Antibody recognition of a bacterial HMA domain

The target was an HMA (heavy-metal-associated) domain-containing protein from Pseudomonadota, and the binder was an antibody Fv.

Target sequence: MQVFNVEGMSCGHCVRAITQAVQAKDPAASVRVDLAAKEVGVESALTPDQVIALISEEGYGVKLA

Starting design: VH: QVQLVQSGAEVKKPGASVKVSCKAFGYTFTDHPIHWVRQAPGQGLEWVGWIFPDAGNTKYAQKFQGRVTMTRDTSISTAYMELSRLRSDDTAVYYCARDDNEGDSDWLGVWGQGTMVTVSS VL: DIQMTQSPSSVSASVGDRVTIACRASQDVGGYLNWYQQRPGKAPQLLIYAASTLHSGVPSRFSGSGSGTDFTLTINSLQPEDFATYYCQQTLKLPFTFGGGTKLEIK

Structure prediction before any mutation:
């Protein structure tokens, strides 16, 4: 499980947008979004840099935790 | 008590810009997105965009991309919407609204009183 | 953009009547659909979110139903204070578009 700190993620739509962005690239990925903690957990074949790029394209600030 | 209070009415000429403020009270400003929605006289509601006050990131409806800028000042719990190159069809009441959410659903749970922006020659 | 179409555009009814207002989405929006009430000269107020969940403090005479593309707001036993315009809004995809509104007039 790779864990990312995500800023600007305070909406219900955010959960869907991030989950869909990752799963579009890796359909087998498991994505956990915690709005209160401002964290995204990802189990995926994608590298941390690939996940950061996907979340950043959705308009969020993101870094590996 | 949760409340959004907006700046007063504006009268502008075509080609000018307007900046509307929206001050938040009674909650942690950085925990909720702020939507901006407008309503032309006698017309329906039109979503303009939203801002996430914690990081300042924004999303705009394509129609306004390039003319709208949404900002905030977290030290005074205030969001702003600036619309440039105004035209007569920008005449509307501009509302700010706090995003409330549950699970993966959003709604506009708290609304400001609205700011009338009139654009006339 | 997802287009939201409301019908009728206006309706006139009597106190005590049951009124239904329809909202149709141009594509499947699941249950991501809200209803707002706007009284003349006032900001809109939330009535229903997630298609059918009543917002806190909203009278039980209001109800929402539907999913996908077809949604209904129902007002049972219409009261004088229900004179207003009603808007649906989808929140599946940006921009979060609204319907054109339904104006409810009480005879």
């Amino acid at each position: 499980m790779q864990v990312f700190n995500v800023e600007g993620m305070s909406c219900g739509h955010c959960v869907r947008a991030i989950t869909q962005a990752v799963q579009a690239k890796d359909p087998a990925a498991s994505v956990r979004v915690d709005l209160a903690a401002k964290e995204v957990g990802v189990e995926s074949a994608l590298t941390p840099d690939q996940v950061i790029a996907l979340i950043s394209e959705e308009g969020y600030g993101v870094k590996l935790a | 008590q949760v409340q959004l209070v907006q700046s007063g009415a504006e009268v502008k000429k075509p080609g000018a810009s307007v900046k509307v403020s929206c001050k938040a009270f009674g909650y942690t400003f950085t925990d909720h997105p702020i939507h901006w929605v407008r309503q032309a006289p006698g017309q329906g509601l039109e979503w303009v965009g939203w801002i996430f006050p914690d990081a300042g990131n924004t999303k705009y409806a394509q129609k306004f991309q390039g003319r709208v800028t949404m900002t905030r000042d977290t030290s005074i719990s205030t969001a702003y919407m600036e619309l440039s190159r105004l035209r007569s069809d920008d005449t509307a009441v501009y509302y700010c609204a706090r995003d409330d959410n549950e699970g993966d659903s959003d709604w506009l749970g708290v609304w400001g009183q609205g700011t009338m922006v009139t654009v006339s020659s | 953009d997802i287009q939201m179409t409301q019908s009728p555009s206006s309706v006139s009814a009597s106190v005590g009547d049951r009124v239904t207002i329809a909202c149709r989405a141009s594509q499947d929006v699941g249950g991501y659909l809200n209803w707002y009430q706007q009284r003349p000269g006032k900001a809109p107020q939330l009535l229903i979110y997630a298609a059918s969940t009543l917002h806190s403090g909203v009278p039980s005479r209001f109800s929402g139903s539907g999913s996908g593309t077809d949604f209904t707001l129902t007002i049972n036993s219409l009261q004088p204070e229900d004179f207003a315009t009603y808007y649906c809004q989808q929140t599946l995809k940006l921009p979060f578009t609204f319907g054109g509104g339904t104006k409810l007039e009480i005879k």

Nothing was measured at the bench: all structures and effects on binding were computed. Numbering runs sequentially along each chain. Binder residues are marked heavy or light, and unmarked residues belong to the target.

The starting design sat over the target loop from Gly8 to Cys11 and the helix that follows. In CDR-H2, heavy Trp50 and heavy Phe52 lay against Cys11, while heavy Asp54 and heavy Asn57 hydrogen-bonded to the Gly8 backbone. In CDR-H3, heavy Asn101 bonded to the backbone of Ser10, and heavy Asp106 to that of Gly12 and His13. Light Leu94 and light Phe96 flanked His13. Arg16 lay among heavy Asp104, light Tyr32 and the CDR-L3 backbone.

Each variant was made from, and compared with, the best design so far, called the parent.

1. Heavy Asp54Glu with heavy Asn101Tyr left predicted affinity about the same. The glutamate kept a salt bridge to Lys38, but both it and heavy Asn57 lost their bonds to the Gly8 backbone. The tyrosine traded a hydrogen bond to the Ser10 backbone for broader packing across Ser10, Cys11 and Leu35. Gains and losses may have cancelled, and the parent was kept.

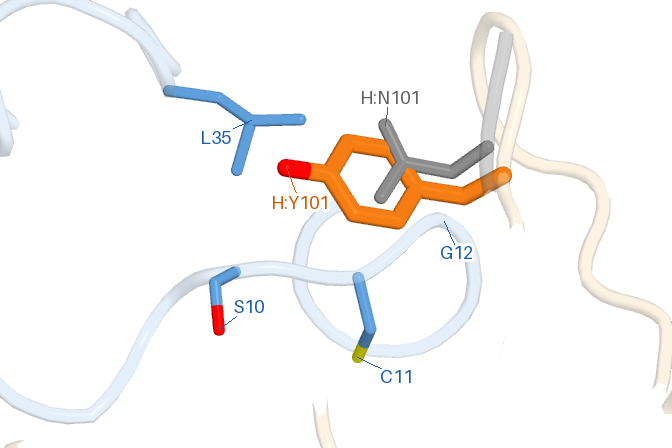
Heavy Asn101Tyr is shown with the old side chain gray, the new one orange, and target Ser10, Cys11, Gly12 and Leu35 blue. The close-ups each come from a single predicted structure, whose polar contacts are dashed; the description keeps to bonds found in a majority of the models.

2. With heavy Trp50Ile and light Tyr32Asp, the modelled interaction got weaker. The tryptophan had covered Cys11 and His13, and the tyrosine had rested against Arg16. The variant could not be placed reliably, so loss of aromatic surface is only a plausible explanation.

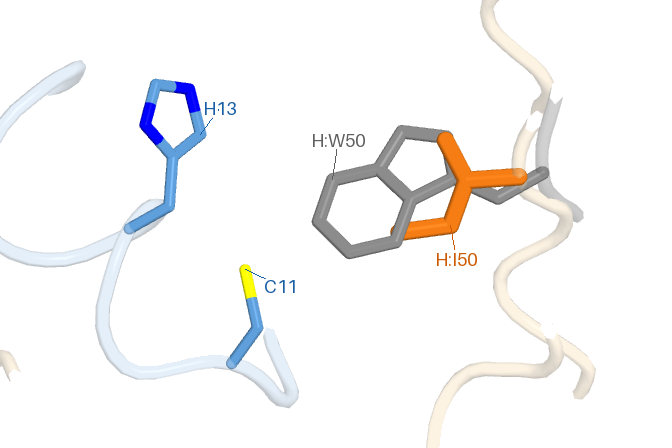
Heavy Trp50Ile is shown beside target Cys11 and His13.

3. Heavy Asn101Met and heavy Asp104Lys made predicted affinity fall sharply. The parent residues had bonded to the Ser10 backbone and lain against Val15 and Arg16, respectively. The new geometry was uncertain, but methionine lacks the amide's hydrogen-bonding groups, and lysine could have been repelled by Arg16.

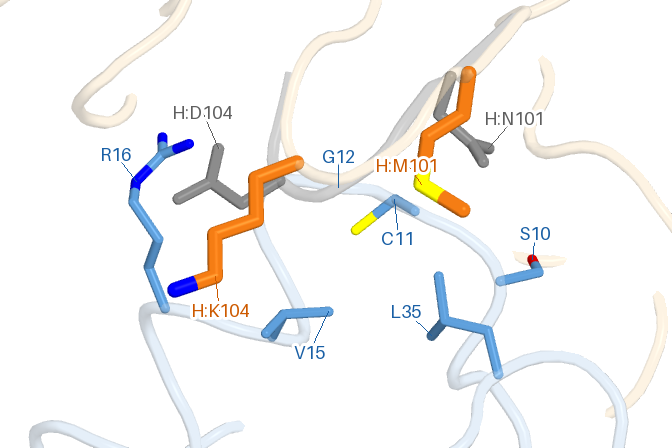
Heavy Asp104Lys and heavy Asn101Met are laid onto the parent's pose near target Ser10, Cys11, Val15 and Arg16.

4. The variant carrying heavy Asn101Ser and heavy Asp104Asn ranked far lower. No dependable structure emerged. Serine may have been too short to reach the Ser10 backbone, and asparagine removed a negative charge near Arg16, but the two effects could not be separated.

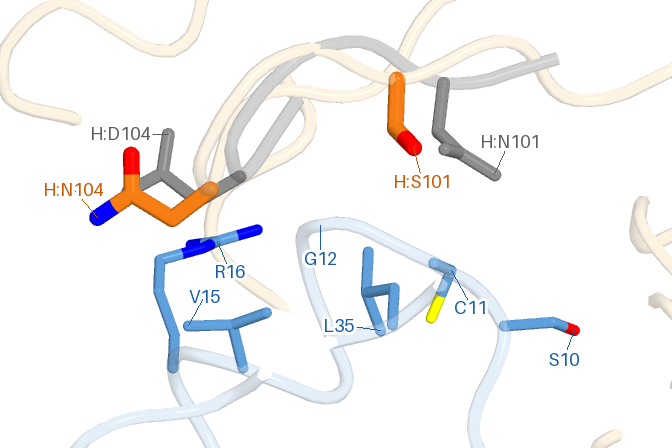
Heavy Asp104Asn and heavy Asn101Ser appear with target Ser10, Cys11, Val15 and Arg16.

5. Heavy Phe52His, heavy Asn101Tyr and heavy Ser105Val together increased predicted affinity, giving a new parent. Phenylalanine had contacted Gly8, Cys11 and Cys14. Histidine met Gly8 and Ser10 and hydrogen-bonded to the Ser10 backbone, which a phenyl ring cannot do. The tyrosine again reached Leu35, while valine, like serine, only grazed Gly12 and Arg16. Heavy Lys59 lost its bond to the Glu58 backbone. A polar ring plausibly suited the exposed loop, although no mutation was tested alone.

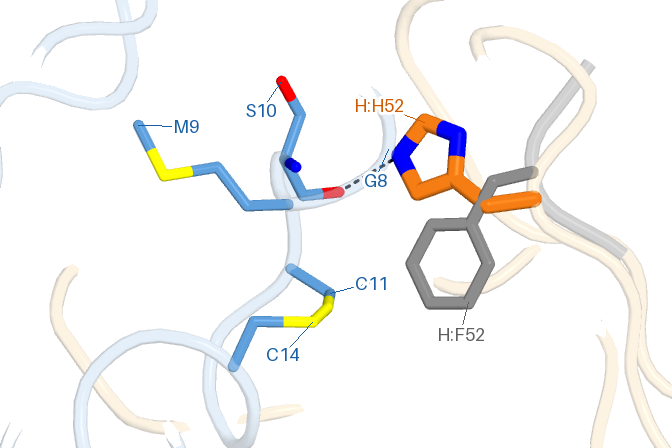
Heavy Phe52His is shown against target Gly8, Met9, Ser10, Cys11 and Cys14.

6. After heavy Pro33Ala and heavy Asp104Thr, predicted affinity rose, and both were carried forward. Proline had touched Cys11 but has no backbone NH to donate; alanine formed a main-chain hydrogen bond with the Ser10 backbone. Heavy His52 also gained bonds to Ser10 and the Gly8 backbone. Threonine preserved the contacts with Val15 and Arg16, except for a salt bridge that the aspartate made in this parent. Better bonding to the loop may have outweighed that loss.

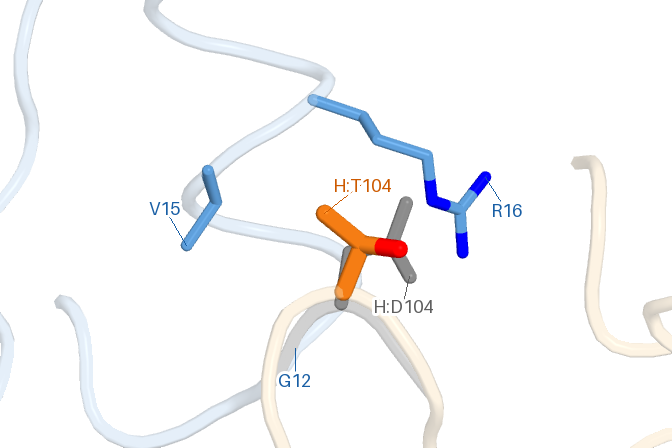
Heavy Asp104Thr is shown with target Gly12, Val15 and Arg16.

7. Combining heavy His32Tyr, heavy His52Tyr and light Tyr32Trp made the modelled interaction much weaker. In the parent, heavy His32 had only skirted Ser10, heavy His52 had bonded to Gly8 and Ser10, and light Tyr32 had bordered Arg16. Each replacement was larger, so crowding was possible, but the predicted arrangement was too uncertain to show it.

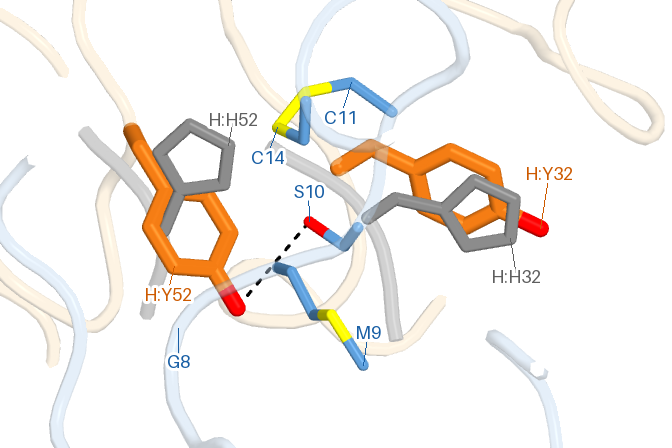
Heavy His52Tyr and heavy His32Tyr appear beside target Gly8 through Cys11.

8. Heavy Thr104Asp, a reversion, and light Leu92Asn gave a variant that ranked higher and became the parent. The aspartate restored its salt bridge to Arg16, while heavy Asp106 gave up one to the same residue. The asparagine kept leucine's backbone bond to Arg16 and added one from its side chain. Both mutations offered polar partners to the guanidinium group, and either could have contributed.

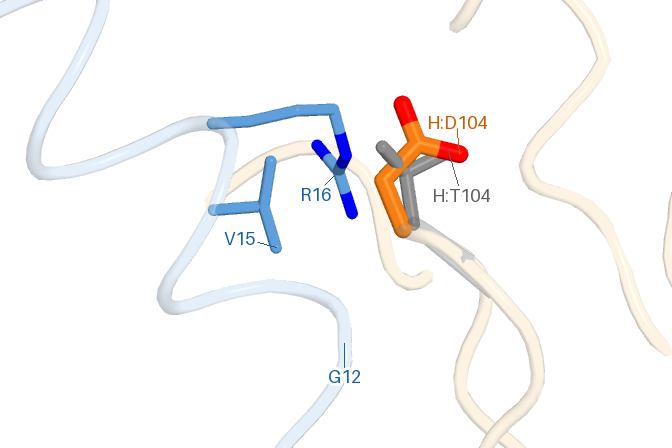
Heavy Thr104Asp is shown with target Gly12, Val15 and Arg16.

9. With heavy Tyr101Phe, heavy Asp106His and light Asn92Thr, predicted affinity decreased greatly. The new contacts could not be assigned with confidence. The aspartate had bonded to the backbone of Gly12 and His13 at the start of the helix, where free NH groups favor a carboxylate. Losing that cap may have been costly, though the tyrosine hydroxyl and an amide partner for Arg16 also disappeared.

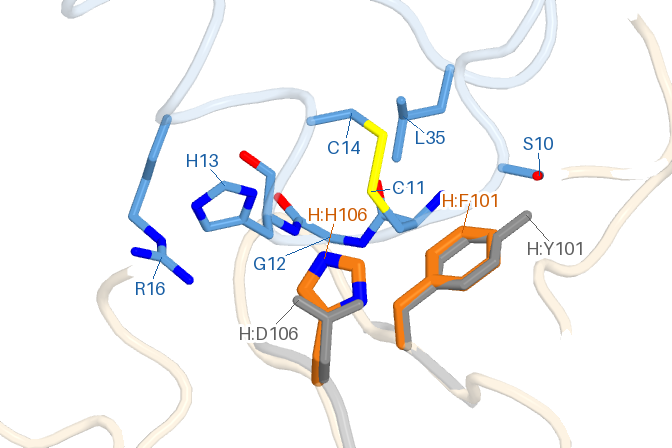
Heavy Asp106His and heavy Tyr101Phe are laid onto the parent's pose near target Cys11, Gly12, His13 and Leu35.

10. Heavy Asp99Asn, heavy Gly103Asp and heavy Asp104Phe lowered predicted affinity. The asparagine eased away from Cys11, and the new aspartate stayed peripheral, as glycine had been. Phenylalanine still lay against Val15 and Arg16 but could form no salt bridge. Heavy Ala33 and heavy His52 also lost their bonds to Ser10, so the cost may have been spread over several polar contacts.

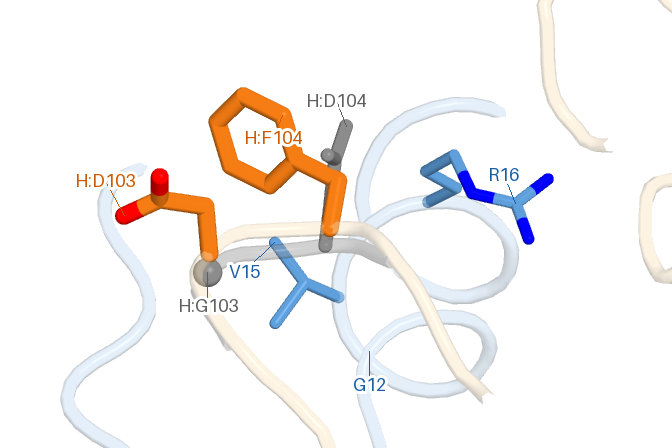
Heavy Asp104Phe and heavy Gly103Asp appear with target Gly12, Val15 and Arg16.

11. A variant with heavy Ala33His, heavy Asp54Val and heavy Asp104Ile ranked lower. Histidine replaced the main-chain bond to Ser10 with a bond to the Gly8 backbone and contact with Ser10 and Cys11. Valine lost aspartate's bond to Gly8, heavy His52 lost its own, and isoleucine forfeited the Arg16 salt bridge. The histidine's new contacts apparently did not compensate.

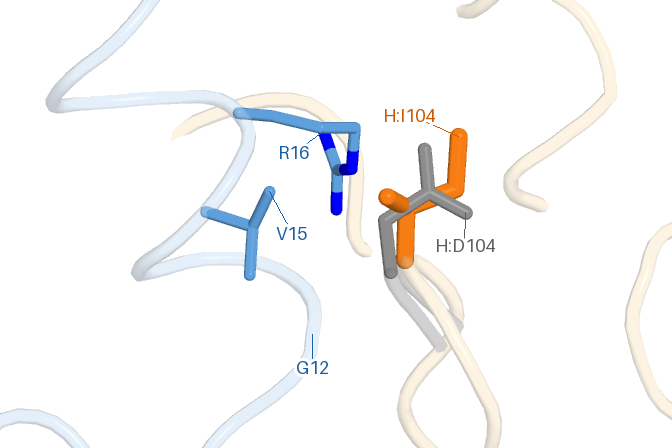
Heavy Asp104Ile is shown with target Gly12, Val15 and Arg16.

12. On introducing heavy Asp54Glu, heavy Lys59Tyr and heavy Tyr101Asn, predicted affinity fell steeply. The glutamate looked well accommodated, keeping the Gly8 bond and pairing with Lys38. The new tyrosine found no lasting contact where lysine had brushed Glu58. Asparagine touched only Cys11, whereas the ring it replaced had also covered Ser10, Gly12 and Leu35. That shrunken footprint may explain part of the fall.

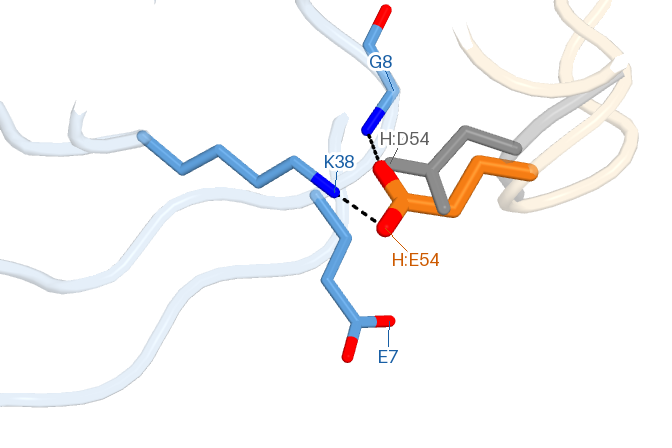
Heavy Asp54Glu is shown near target Glu7, Gly8 and Lys38.

13. Light Thr91Arg with light Leu94Phe left the modelled interaction far weaker. Arginine kept the backbone bond to Arg16, but Arg16 lost its salt bridge with heavy Asp104 and its bond to the light Asn92 backbone. Phenylalanine did not maintain leucine's contact with His13. Added bulk and a like charge near Arg16 probably disturbed the site.

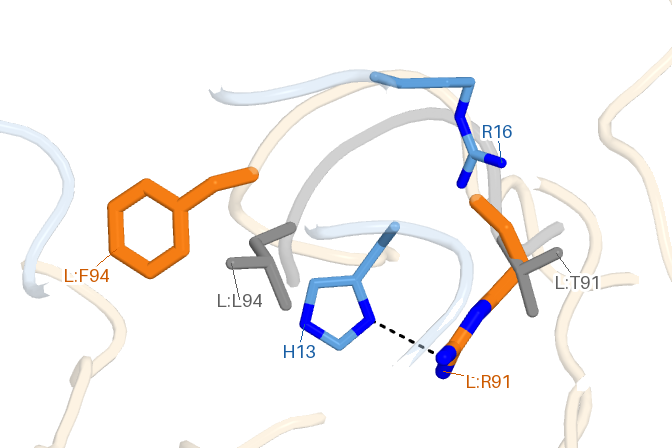
Light Thr91Arg and light Leu94Phe appear with target His13 and Arg16.

14. Heavy Trp50Ser and light Phe96Leu decreased predicted affinity. The rings had contacted Cys11 and His13, respectively, and neither smaller residue engaged the target consistently. New hydrogen bonds from heavy Lys59 to the Glu58 backbone and from heavy Asp106 to His13 seemingly did not offset the lost packing.

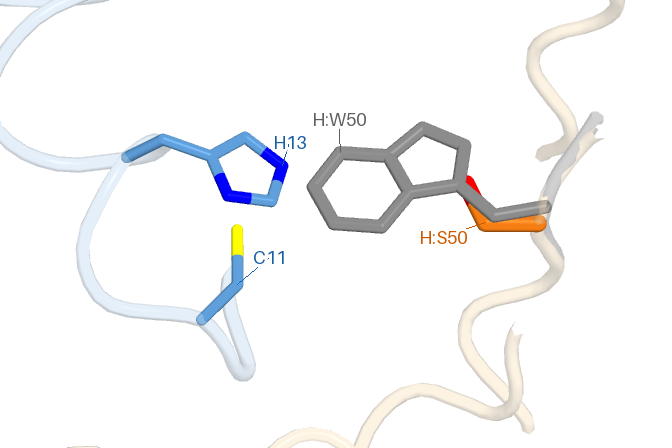
Heavy Trp50Ser is shown beside target Cys11 and His13.

15. With heavy Asn57Asp and light Leu94His, the design ranked much lower. Asparagine's bond to the Gly59 backbone vanished, perhaps because aspartate cannot donate a hydrogen bond to a carbonyl. Histidine only skimmed His13, against which leucine had rested. Heavy Asp106 regained a salt bridge to Arg16, evidently without making up the difference.

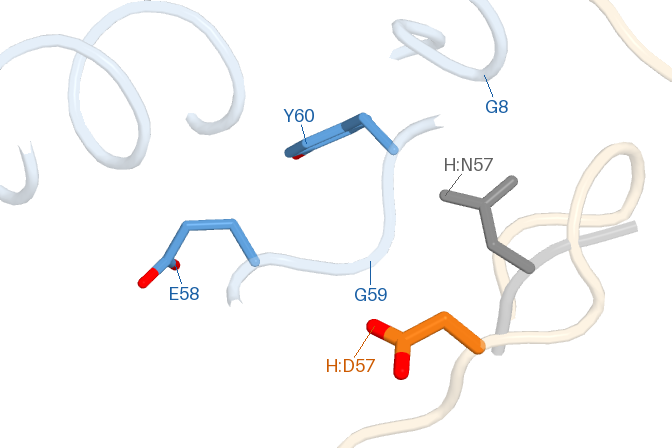
Heavy Asn57Asp is shown among target Gly8, Glu58, Gly59 and Tyr60.

16. Heavy Pro53Ala, heavy Asp99Asn and heavy Leu108Met made the modelled interaction stronger, and all were kept. Asparagine exchanged aspartate's contact with Cys11 for a hydrogen bond to the Ser10 backbone, while heavy Ala33 and heavy His52 each lost a bond to Ser10. Alanine gave up proline's glancing contact with Ser10, and neither leucine nor methionine steadily met the target. The same asparagine had made no such bond in variant 10, so its role seemed to depend on its neighbors. The contacts alone did not clearly explain the gain.

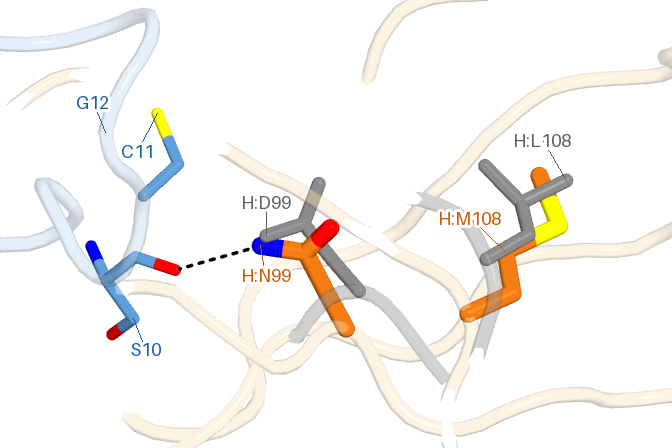
Heavy Asp99Asn and heavy Leu108Met appear with target Ser10, Cys11 and Gly12.

Variant 16 was the best design overall and ranked far higher than the start. It carried Pro33Ala, Phe52His, Pro53Ala, Asp99Asn, Asn101Tyr, Ser105Val and Leu108Met in the heavy chain, and Leu92Asn in the light chain. Its interface was predicted with confidence.

Final design: VH: QVQLVQSGAEVKKPGASVKVSCKAFGYTFTDHAIHWVRQAPGQGLEWVGWIHADAGNTKYAQKFQGRVTMTRDTSISTAYMELSRLRSDDTAVYYCARNDYEGDVDWMGVWGQGTMVTVSS VL: DIQMTQSPSSVSASVGDRVTIACRASQDVGGYLNWYQQRPGKAPQLLIYAASTLHSGVPSRFSGSGSGTDFTLTINSLQPEDFATYYCQQTNKLPFTFGGGTKLEIK

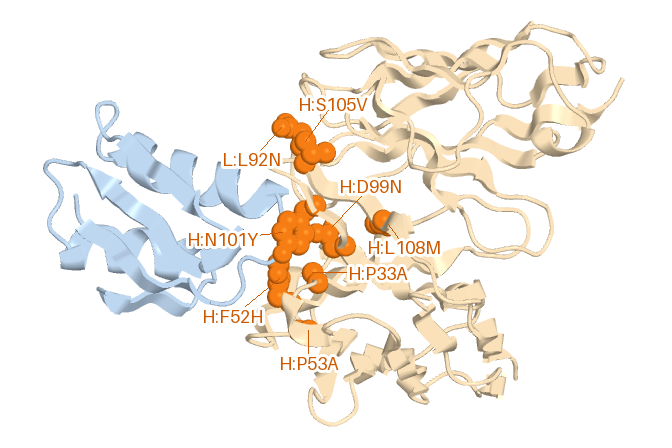
The whole final complex is shown with the target pale blue, the binder pale orange, and side chains that differ from the start as orange spheres.

Against this target, the predictions favored polar side chains that meet exposed backbone: heavy His52, heavy Asp54, heavy Asn57 and heavy Asn99 around Gly8, Ser10 and Gly59, and heavy Asp106 at the start of the helix. They favored broad packing alongside, with heavy Trp50 on Cys11, heavy Tyr101 reaching Leu35, and light Leu94 and light Phe96 around His13. Arg16 was best served by a carboxylate at heavy position 104, the ring of light Tyr32, and the backbone of light Thr91 and light Asn92, although heavy Thr104 was tolerated.

The predictions disfavored variants that put positive charge near Arg16, shrank heavy Trp50, enlarged heavy His52, placed large hydrophobic residues at heavy position 104, or replaced heavy Asn57 or heavy Asp106. Because mutations always came in groups, each of these preferences remains an inference.